Target (Stage 0 sporulation protein A homolog, from Desulfitibacter): MTKILVIEDEINISFVLKTFLNEEGYEVVVAENGTKGLSLLQTQLLPDVILLDLKMPGMKGRVVAETIKANERLKRIPIVIISGSFSNSKDFPPKDAYNAYITKPFELLEVLEVIKKLTNHRKNIAI

Starting binder (a nanobody): QVQLQESGGGLVQAGGSLRLSCAASGNLFSYYYVGWYRQAPGKEREFVAAIVLTGKTNYADSVKGRFTISRDNAKNTVYLQMNSLKPEDTAVYYCASRLRSYWGQGTQVTVSS

Computed backbone of the complex, before any changes:
């Protein structure tokens, strides 16, 4: 089962993302801030993709993204940025520190399509 | 594009109840999510309650146990039942089907002591 880590402090956004993606067949874990997100990534069970909000209290999403990409064990995990800001904001991580971005407001189907693309979910490679 | 229209606000004494309605101008099944938000004067808009297509709900801590969100698909409407109202619940209330900001006029709720 494809595992998604959502790092998002806004409870309505994390609720909707988790509920929708669970119903689409994903295992979703929510971290309410960057510190908890990084703590969860210390486990042996790494997610297949991370959805990361940039604007959070405490540790900023940019710092989270850069920390993940600097870690040899974590750097291959695709990161999707969810932001109320445009990608040219100073709060955005460098382009090499994320794999896609989605601007708020967003459609849930847009999130689903990005996840499918980054997890190579529909590839029929087994044979 | 589907439009949402709020109604049901008014003046009520503390401890009283109101029911807000969020009427869809299209098929309510075309959105996965409907949320209620509120904005008091001089404050930022804050989340109140949400319901998804499957009936699962979420509430802000400040309203848990007092407010109930529901949907009536036959009437194409989402409701917010507000019980045990407090003066701090005074705000303009908005419904939205997106996780952000194309707010209409909203509906005013005023709770007097």

Nothing here was tested in a laboratory: the structures are computer models, and each effect is a call made from the modelled interface. Residues are numbered sequentially along each chain as shown, not by an antibody numbering scheme.

## Trial 1: Y32S + N58I

The variant Y32S + N58I was predicted to be deleterious relative to the starting design, which remained the working design. Y32, in CDR1, had packed against target residues V16, F20, E23 and L108, with hydrogen bonds to E23 and to the backbone of F20. N58, in CDR2, had packed on target F15. Neither S32 nor I58 could be placed with confidence. Serine is probably too small to replace the broad contact of tyrosine, but the share owed to N58I is unknown.

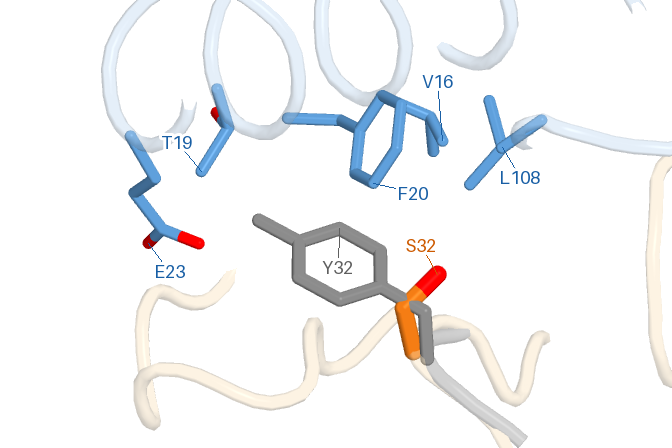
Close-up of Y32S laid onto the earlier design's pose, with the old side chain gray, the new one orange, and target residues V16, T19, F20, E23 and L108 blue. Here and below, any dashes link polar atoms that lie close in one sampled model; the text goes by what most predictions agree on, which may be fewer bonds.

## Trial 2: R98K

R98K was predicted to be neutral, and the working design was left unchanged. R98, in CDR3, formed a salt bridge with target E107. In the model, K98 paired instead with another acidic target residue, E10, and packed on N12 and I13. Keeping the positive charge may explain why so little changed, even though the partner did.

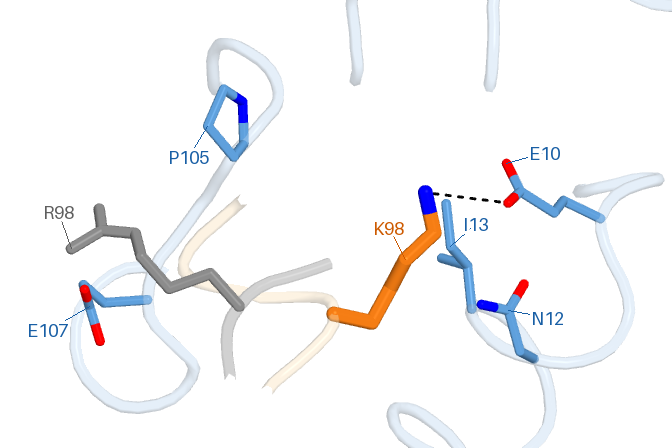
Close-up of R98K with target residues E10, N12, I13, P105 and E107.

## Trial 3: F29S + L99V

The variant F29S + L99V outperformed the working design in silico and replaced it. F29, in CDR1, had no steady contact with the target, and neither did S29. In CDR3, L99 had packed on target V16 and F106; the smaller V99 kept both contacts and added I13. That nonpolar packing is a plausible source of the gain, though the two mutations were not tested apart.

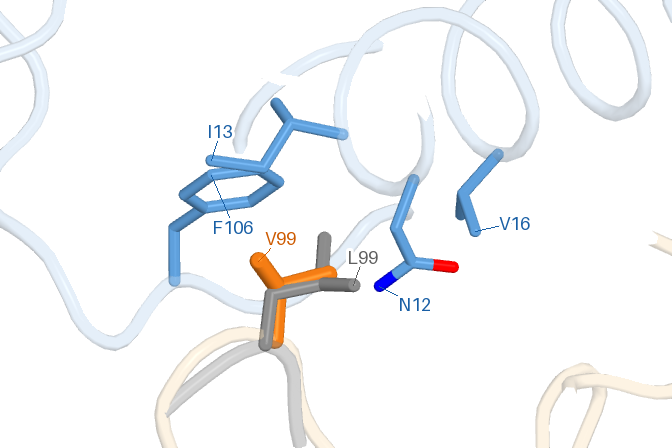
Close-up of L99V with target residues N12, I13, V16 and F106.

## Trial 4: T54S

T54S was computed to make no real difference, so it was not carried forward. T54, in CDR2, both hydrogen-bonded to and packed on target E23. S54 kept the hydrogen bond and lost the packing. Both side chains are small and polar, which probably accounts for the similar result.

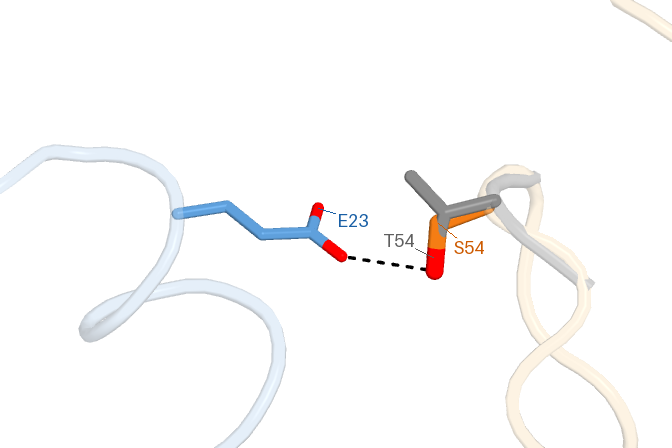
Close-up of T54S with target residue E23.

## Trial 5: V52N + R100G

Compared with the working design, V52N + R100G was computed to be unfavorable, and it was set aside. V52, in CDR2, had packed on target F15 and T19, while R100, in CDR3, lay close to the like-charged K104 of the target. Neither new residue had a confident position. Polar asparagine is likely a poorer match than valine for aromatic F15; what R100G contributed cannot be told.

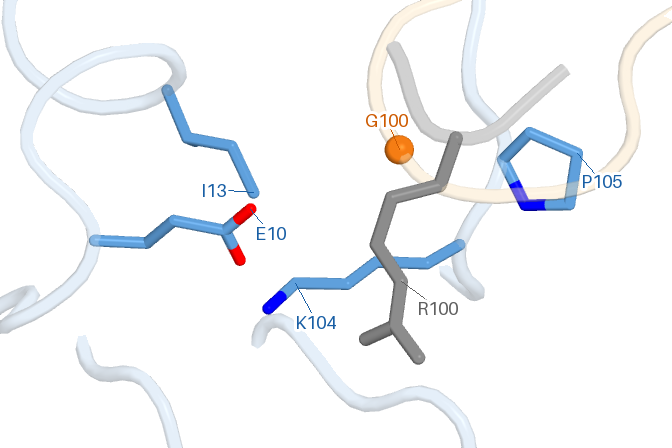
Close-up of R100G with target residues E10, I13, K104 and P105.

## Trial 6: T54S + R100E

T54S + R100E was predicted to be beneficial, and both mutations entered the working design. S54 again held the hydrogen bond to target E23. E100 packed on target I13 and no longer placed a positive charge near K104, though it now sat near the like-charged E10. Binder Y32 also gained packing on V16, and K56 on T19. Since T54S alone had been neutral in this same background, the gain points to R100E, perhaps through relief of the repulsion with K104.

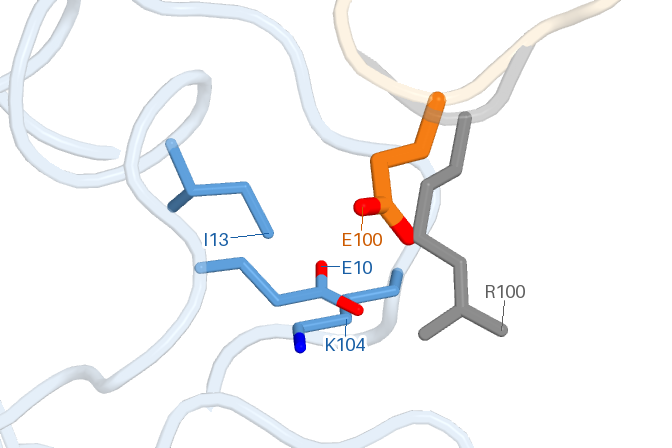
Close-up of R100E with target residues E10, I13 and K104.

## Trial 7: N58Q

N58Q outperformed the working design in silico and was adopted. N58 had packed only on target F15, whereas Q58 packed on both F15 and I11. Binder A50 also gained packing on F15. There were costs: Y33 lost its hydrogen bond to and packing on target N12, and R98 lost its packing on E107. The longer side chain of glutamine probably allows the wider contact.

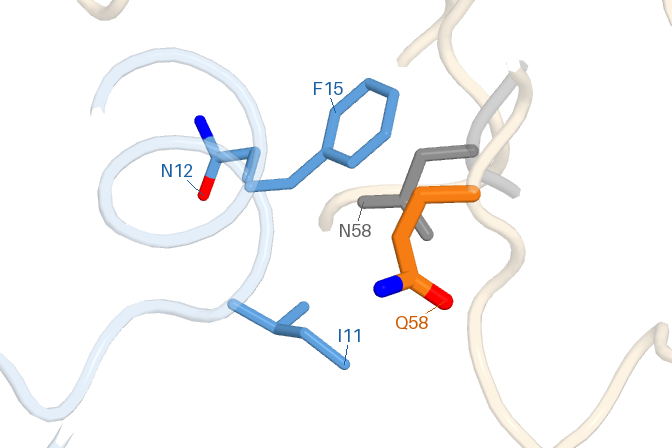
Close-up of N58Q with target residues I11, N12 and F15.

## Trial 8: R98Y + V99P

The variant R98Y + V99P was predicted to be strongly deleterious, and the working design stood. R98 had formed a salt bridge with target E107; Y98 merely grazed F106. At the next position, V99 had packed on target I13 and V16, while P99 packed on N12 and I13. Y32 and V52 each gained packing on T19, but K56 lost its contact with F15. Uncharged tyrosine cannot replace the salt bridge, a likely part of the loss, though V99P may share in it.

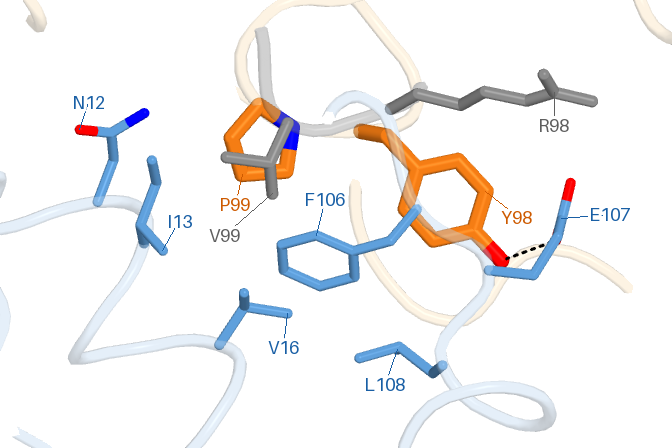
Close-up of R98Y and V99P with target residues N12, I13, V16, F106, E107 and L108.

## Trial 9: K56W + Y59F

K56W + Y59F severely underperformed the working design in silico and was dropped. K56, in CDR2, had packed on target F15 and T19, whereas nearby Y59 had no steady contact. Neither W56 nor F59 was placed with confidence. The contacts do not explain why tryptophan should fare so badly beside an aromatic residue, nor which mutation mattered more.

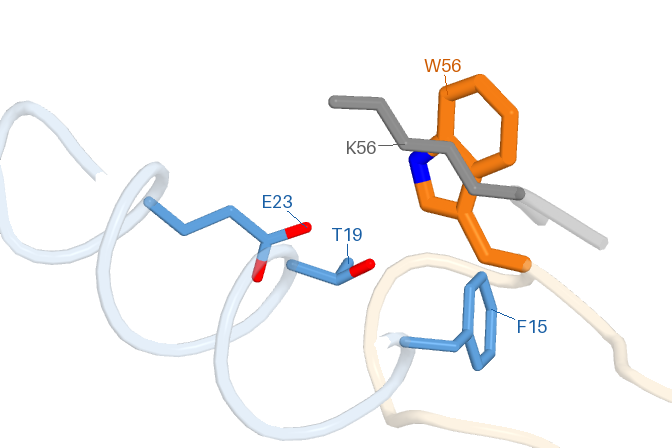
Close-up of K56W with target residues F15, T19 and E23.

## Trial 10: Y33R + V52H

Y33R + V52H was computed to be highly unfavorable, so neither mutation was kept. Y33, in CDR1, had packed on target V16, and V52 on F15. Both replacements lacked a confident position. Exchanging these contacts for a charged and a more polar side chain probably suits the nonpolar surface poorly, but the two effects cannot be separated.

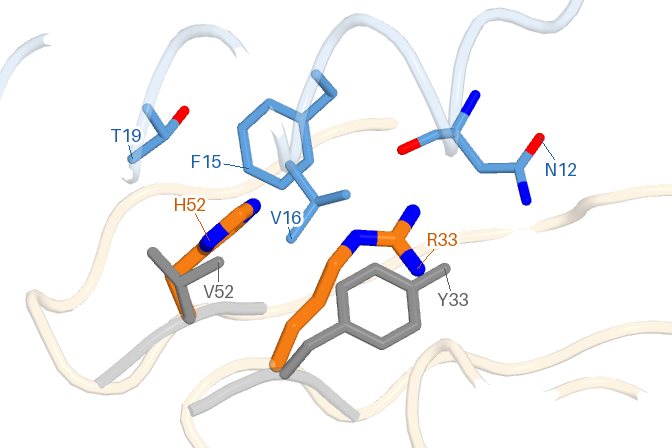
Close-up of Y33R and V52H laid onto the earlier design's pose, with target residues N12, F15, V16 and T19.

## Trial 11: S30R

S30R was predicted to be neutral, and the working design kept its serine. Neither S30, in CDR1, nor R30 made a steady contact with the target. An added positive charge seems to matter little where it meets no partner.

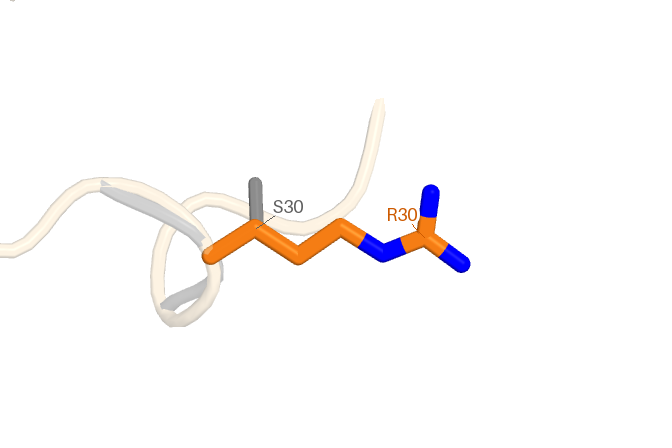
Close-up of S30R, with no target residue near enough to be drawn.

## Trial 12: V52F + Q58E

Against the working design, V52F + Q58E was predicted to be strongly deleterious and was not carried forward. V52 had packed on target F15, and Q58 on I11 and F15. Neither F52 nor E58 had a confident position. A negative charge at 58 is probably unwelcome beside those two nonpolar residues, though the larger F52 may be equally to blame.

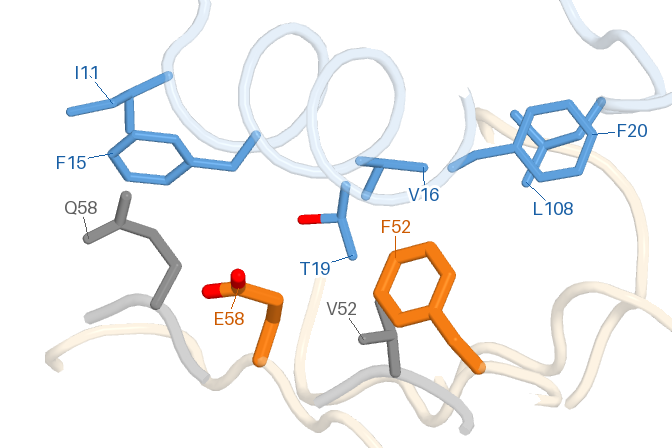
Close-up of V52F and Q58E with target residues I11, F15, V16, T19, F20 and L108.

## Trial 13: Y33F + E100R

Y33F + E100R fell far below the working design in silico and was rejected. F33 kept the packing of Y33 on target V16. E100 had formed a salt bridge with target K104 and packed on K104 and I13, despite lying near E10; R100 only brushed P105. S54 also lost its hydrogen bond to E23, and V99 its packing on V16. Reversing the charge at 100 gives up the attraction to K104, a likely cause, although Y33F was not tested alone.

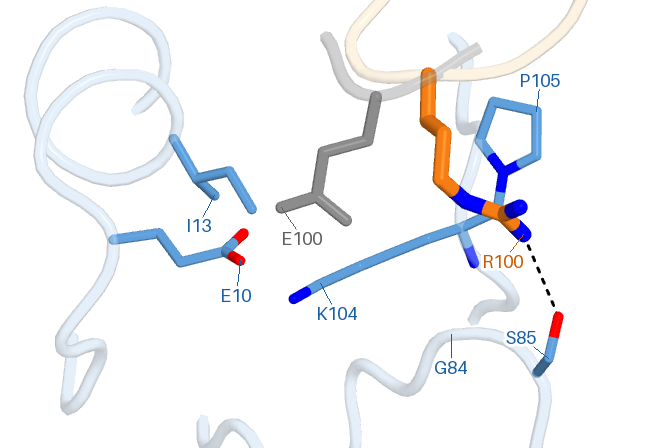
Close-up of E100R with target residues E10, I13, G84, S85, K104 and P105.

## Trial 14: R98G + S101R

R98G + S101R was computed to be highly favorable and became the working design. R98 had held the salt bridge with target E107, while S101, also in CDR3, had packed on P105. G98 only skimmed F106 and E107, but R101 packed on P105 and E107 and formed its own salt bridge with E107. S30 gained a hydrogen bond to E107, Y33 one to N12, and V99 a backbone-to-backbone one with F106. V99 lost its packing on I13, and E100 its packing on K104 and its proximity to E10. The positive charge was in effect moved from 98 to 101, which may suit E107 better; the pair was tested only together.

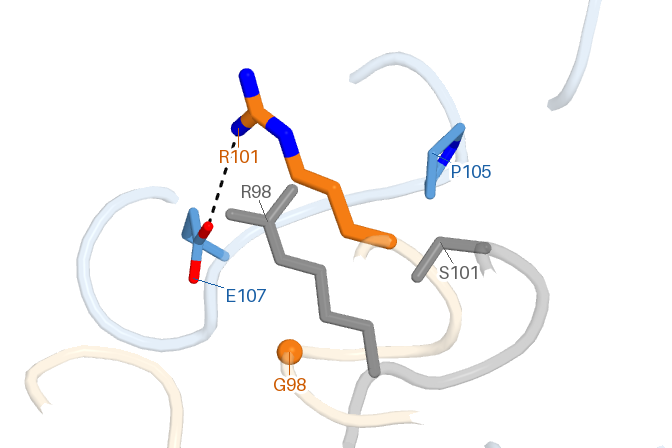
Close-up of R98G and S101R with target residues P105 and E107.

## Trial 15: V99L + Y102W

V99L + Y102W was predicted to be strongly deleterious, leaving the working design in place. V99 had packed on target V16, F106 and L108 and shared a backbone hydrogen bond with F106. L99 packed on I13, V16 and F106 without that bond. Y102, in CDR3, had hydrogen-bonded to E107, but W102 had no steady contact. The hydrogen bonds from S30 to E107 and Y33 to N12 also disappeared. With nonpolar packing largely retained, the lost polar contacts are the likelier reason.

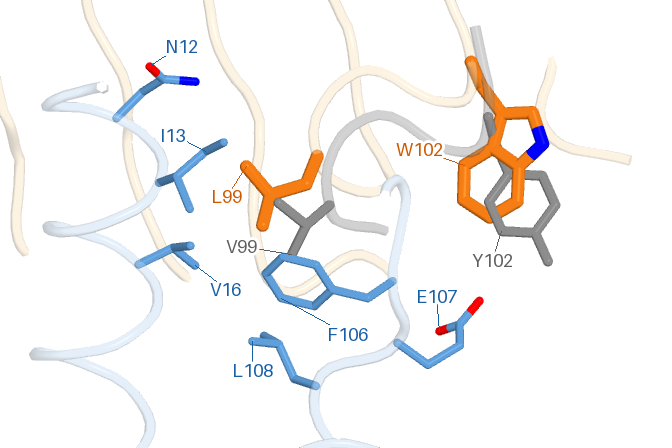
Close-up of V99L and Y102W with target residues N12, I13, V16, F106, E107 and L108.

## Trial 16: T57I

T57I was computed to be neutral, and the working design was retained. T57, in CDR2, only grazed target F15, and I57 did the same. The backbone hydrogen bond between V99 and target F106 was lost, without a clear penalty. A more nonpolar side chain probably adds little where contact is so marginal.

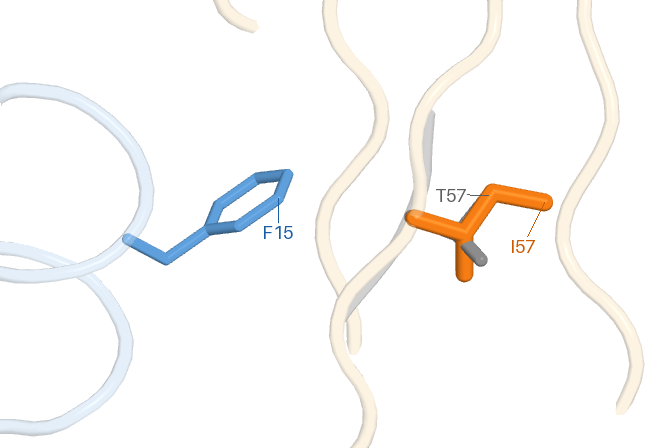
Close-up of T57I with target residue F15.

## Trial 17: V99I + R101G

V99I + R101G severely underperformed the working design in silico and was discarded. I99 packed on target I13 and F106, losing V16, L108 and the backbone hydrogen bond with F106. G101 made no steady contact, so R101's packing on P105 and E107 and its salt bridge with E107 were gone. Hydrogen bonds from S30 to E107, and from Y33 and E100 to N12, vanished too. Glycine has no charge to offer E107, a probable contributor alongside V99I.

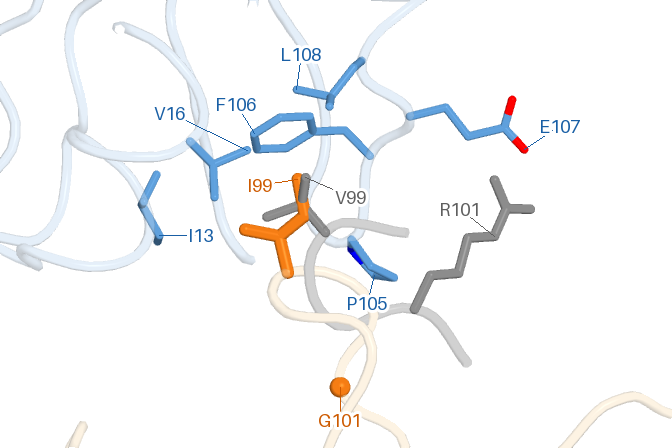
Close-up of V99I and R101G with target residues I13, V16, P105, F106, E107 and L108.

## The resulting design

The best design was the variant from trial 14. It carries F29S, T54S, N58Q, R98G, L99V, R100E and S101R, and is predicted to be far better than the starting design.

Final binder: QVQLQESGGGLVQAGGSLRLSCAASGNLSSYYYVGWYRQAPGKEREFVAAIVLSGKTQYADSVKGRFTISRDNAKNTVYLQMNSLKPEDTAVYYCASGVERYWGQGTQVTVSS

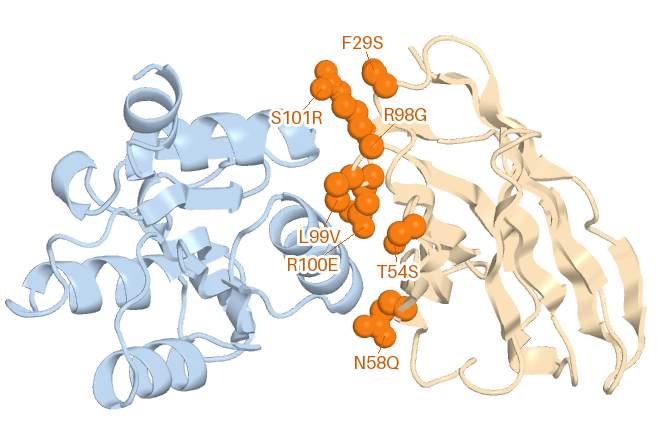
The whole final complex, with the target pale blue, the binder pale orange, and the side chains that differ from the start shown as orange spheres.

## What this target favors

The predictions favor a nonpolar core edged by matched charges. Against target V16, F20 and L108, they favor an aromatic residue at 32, where tyrosine also hydrogen-bonds to E23. Tyrosine at 33 looks worth keeping, though its replacements were tested only in pairs. Valine suits 52, facing F15: asparagine, histidine and phenylalanine all appeared in losing pairs. Glutamine is favored at 58, where it spans I11 and F15, and valine at 99, where leucine, isoleucine and proline came with losses, again in pairs.

Charge should answer charge. A negative residue at 100 suits nearby K104, and a positive one at 101 suits E107, with Y102 adding a hydrogen bond. Position 98 can apparently give up its positive charge once 101 supplies one. At 54, a small hydroxyl-bearing residue is enough to reach E23. Lysine at 56 is best left alone, while 30 and 57 tolerated the changes tried.

What to avoid is polar or charged side chains against F15, a positive charge beside K104, and the loss of the positive partner for E107.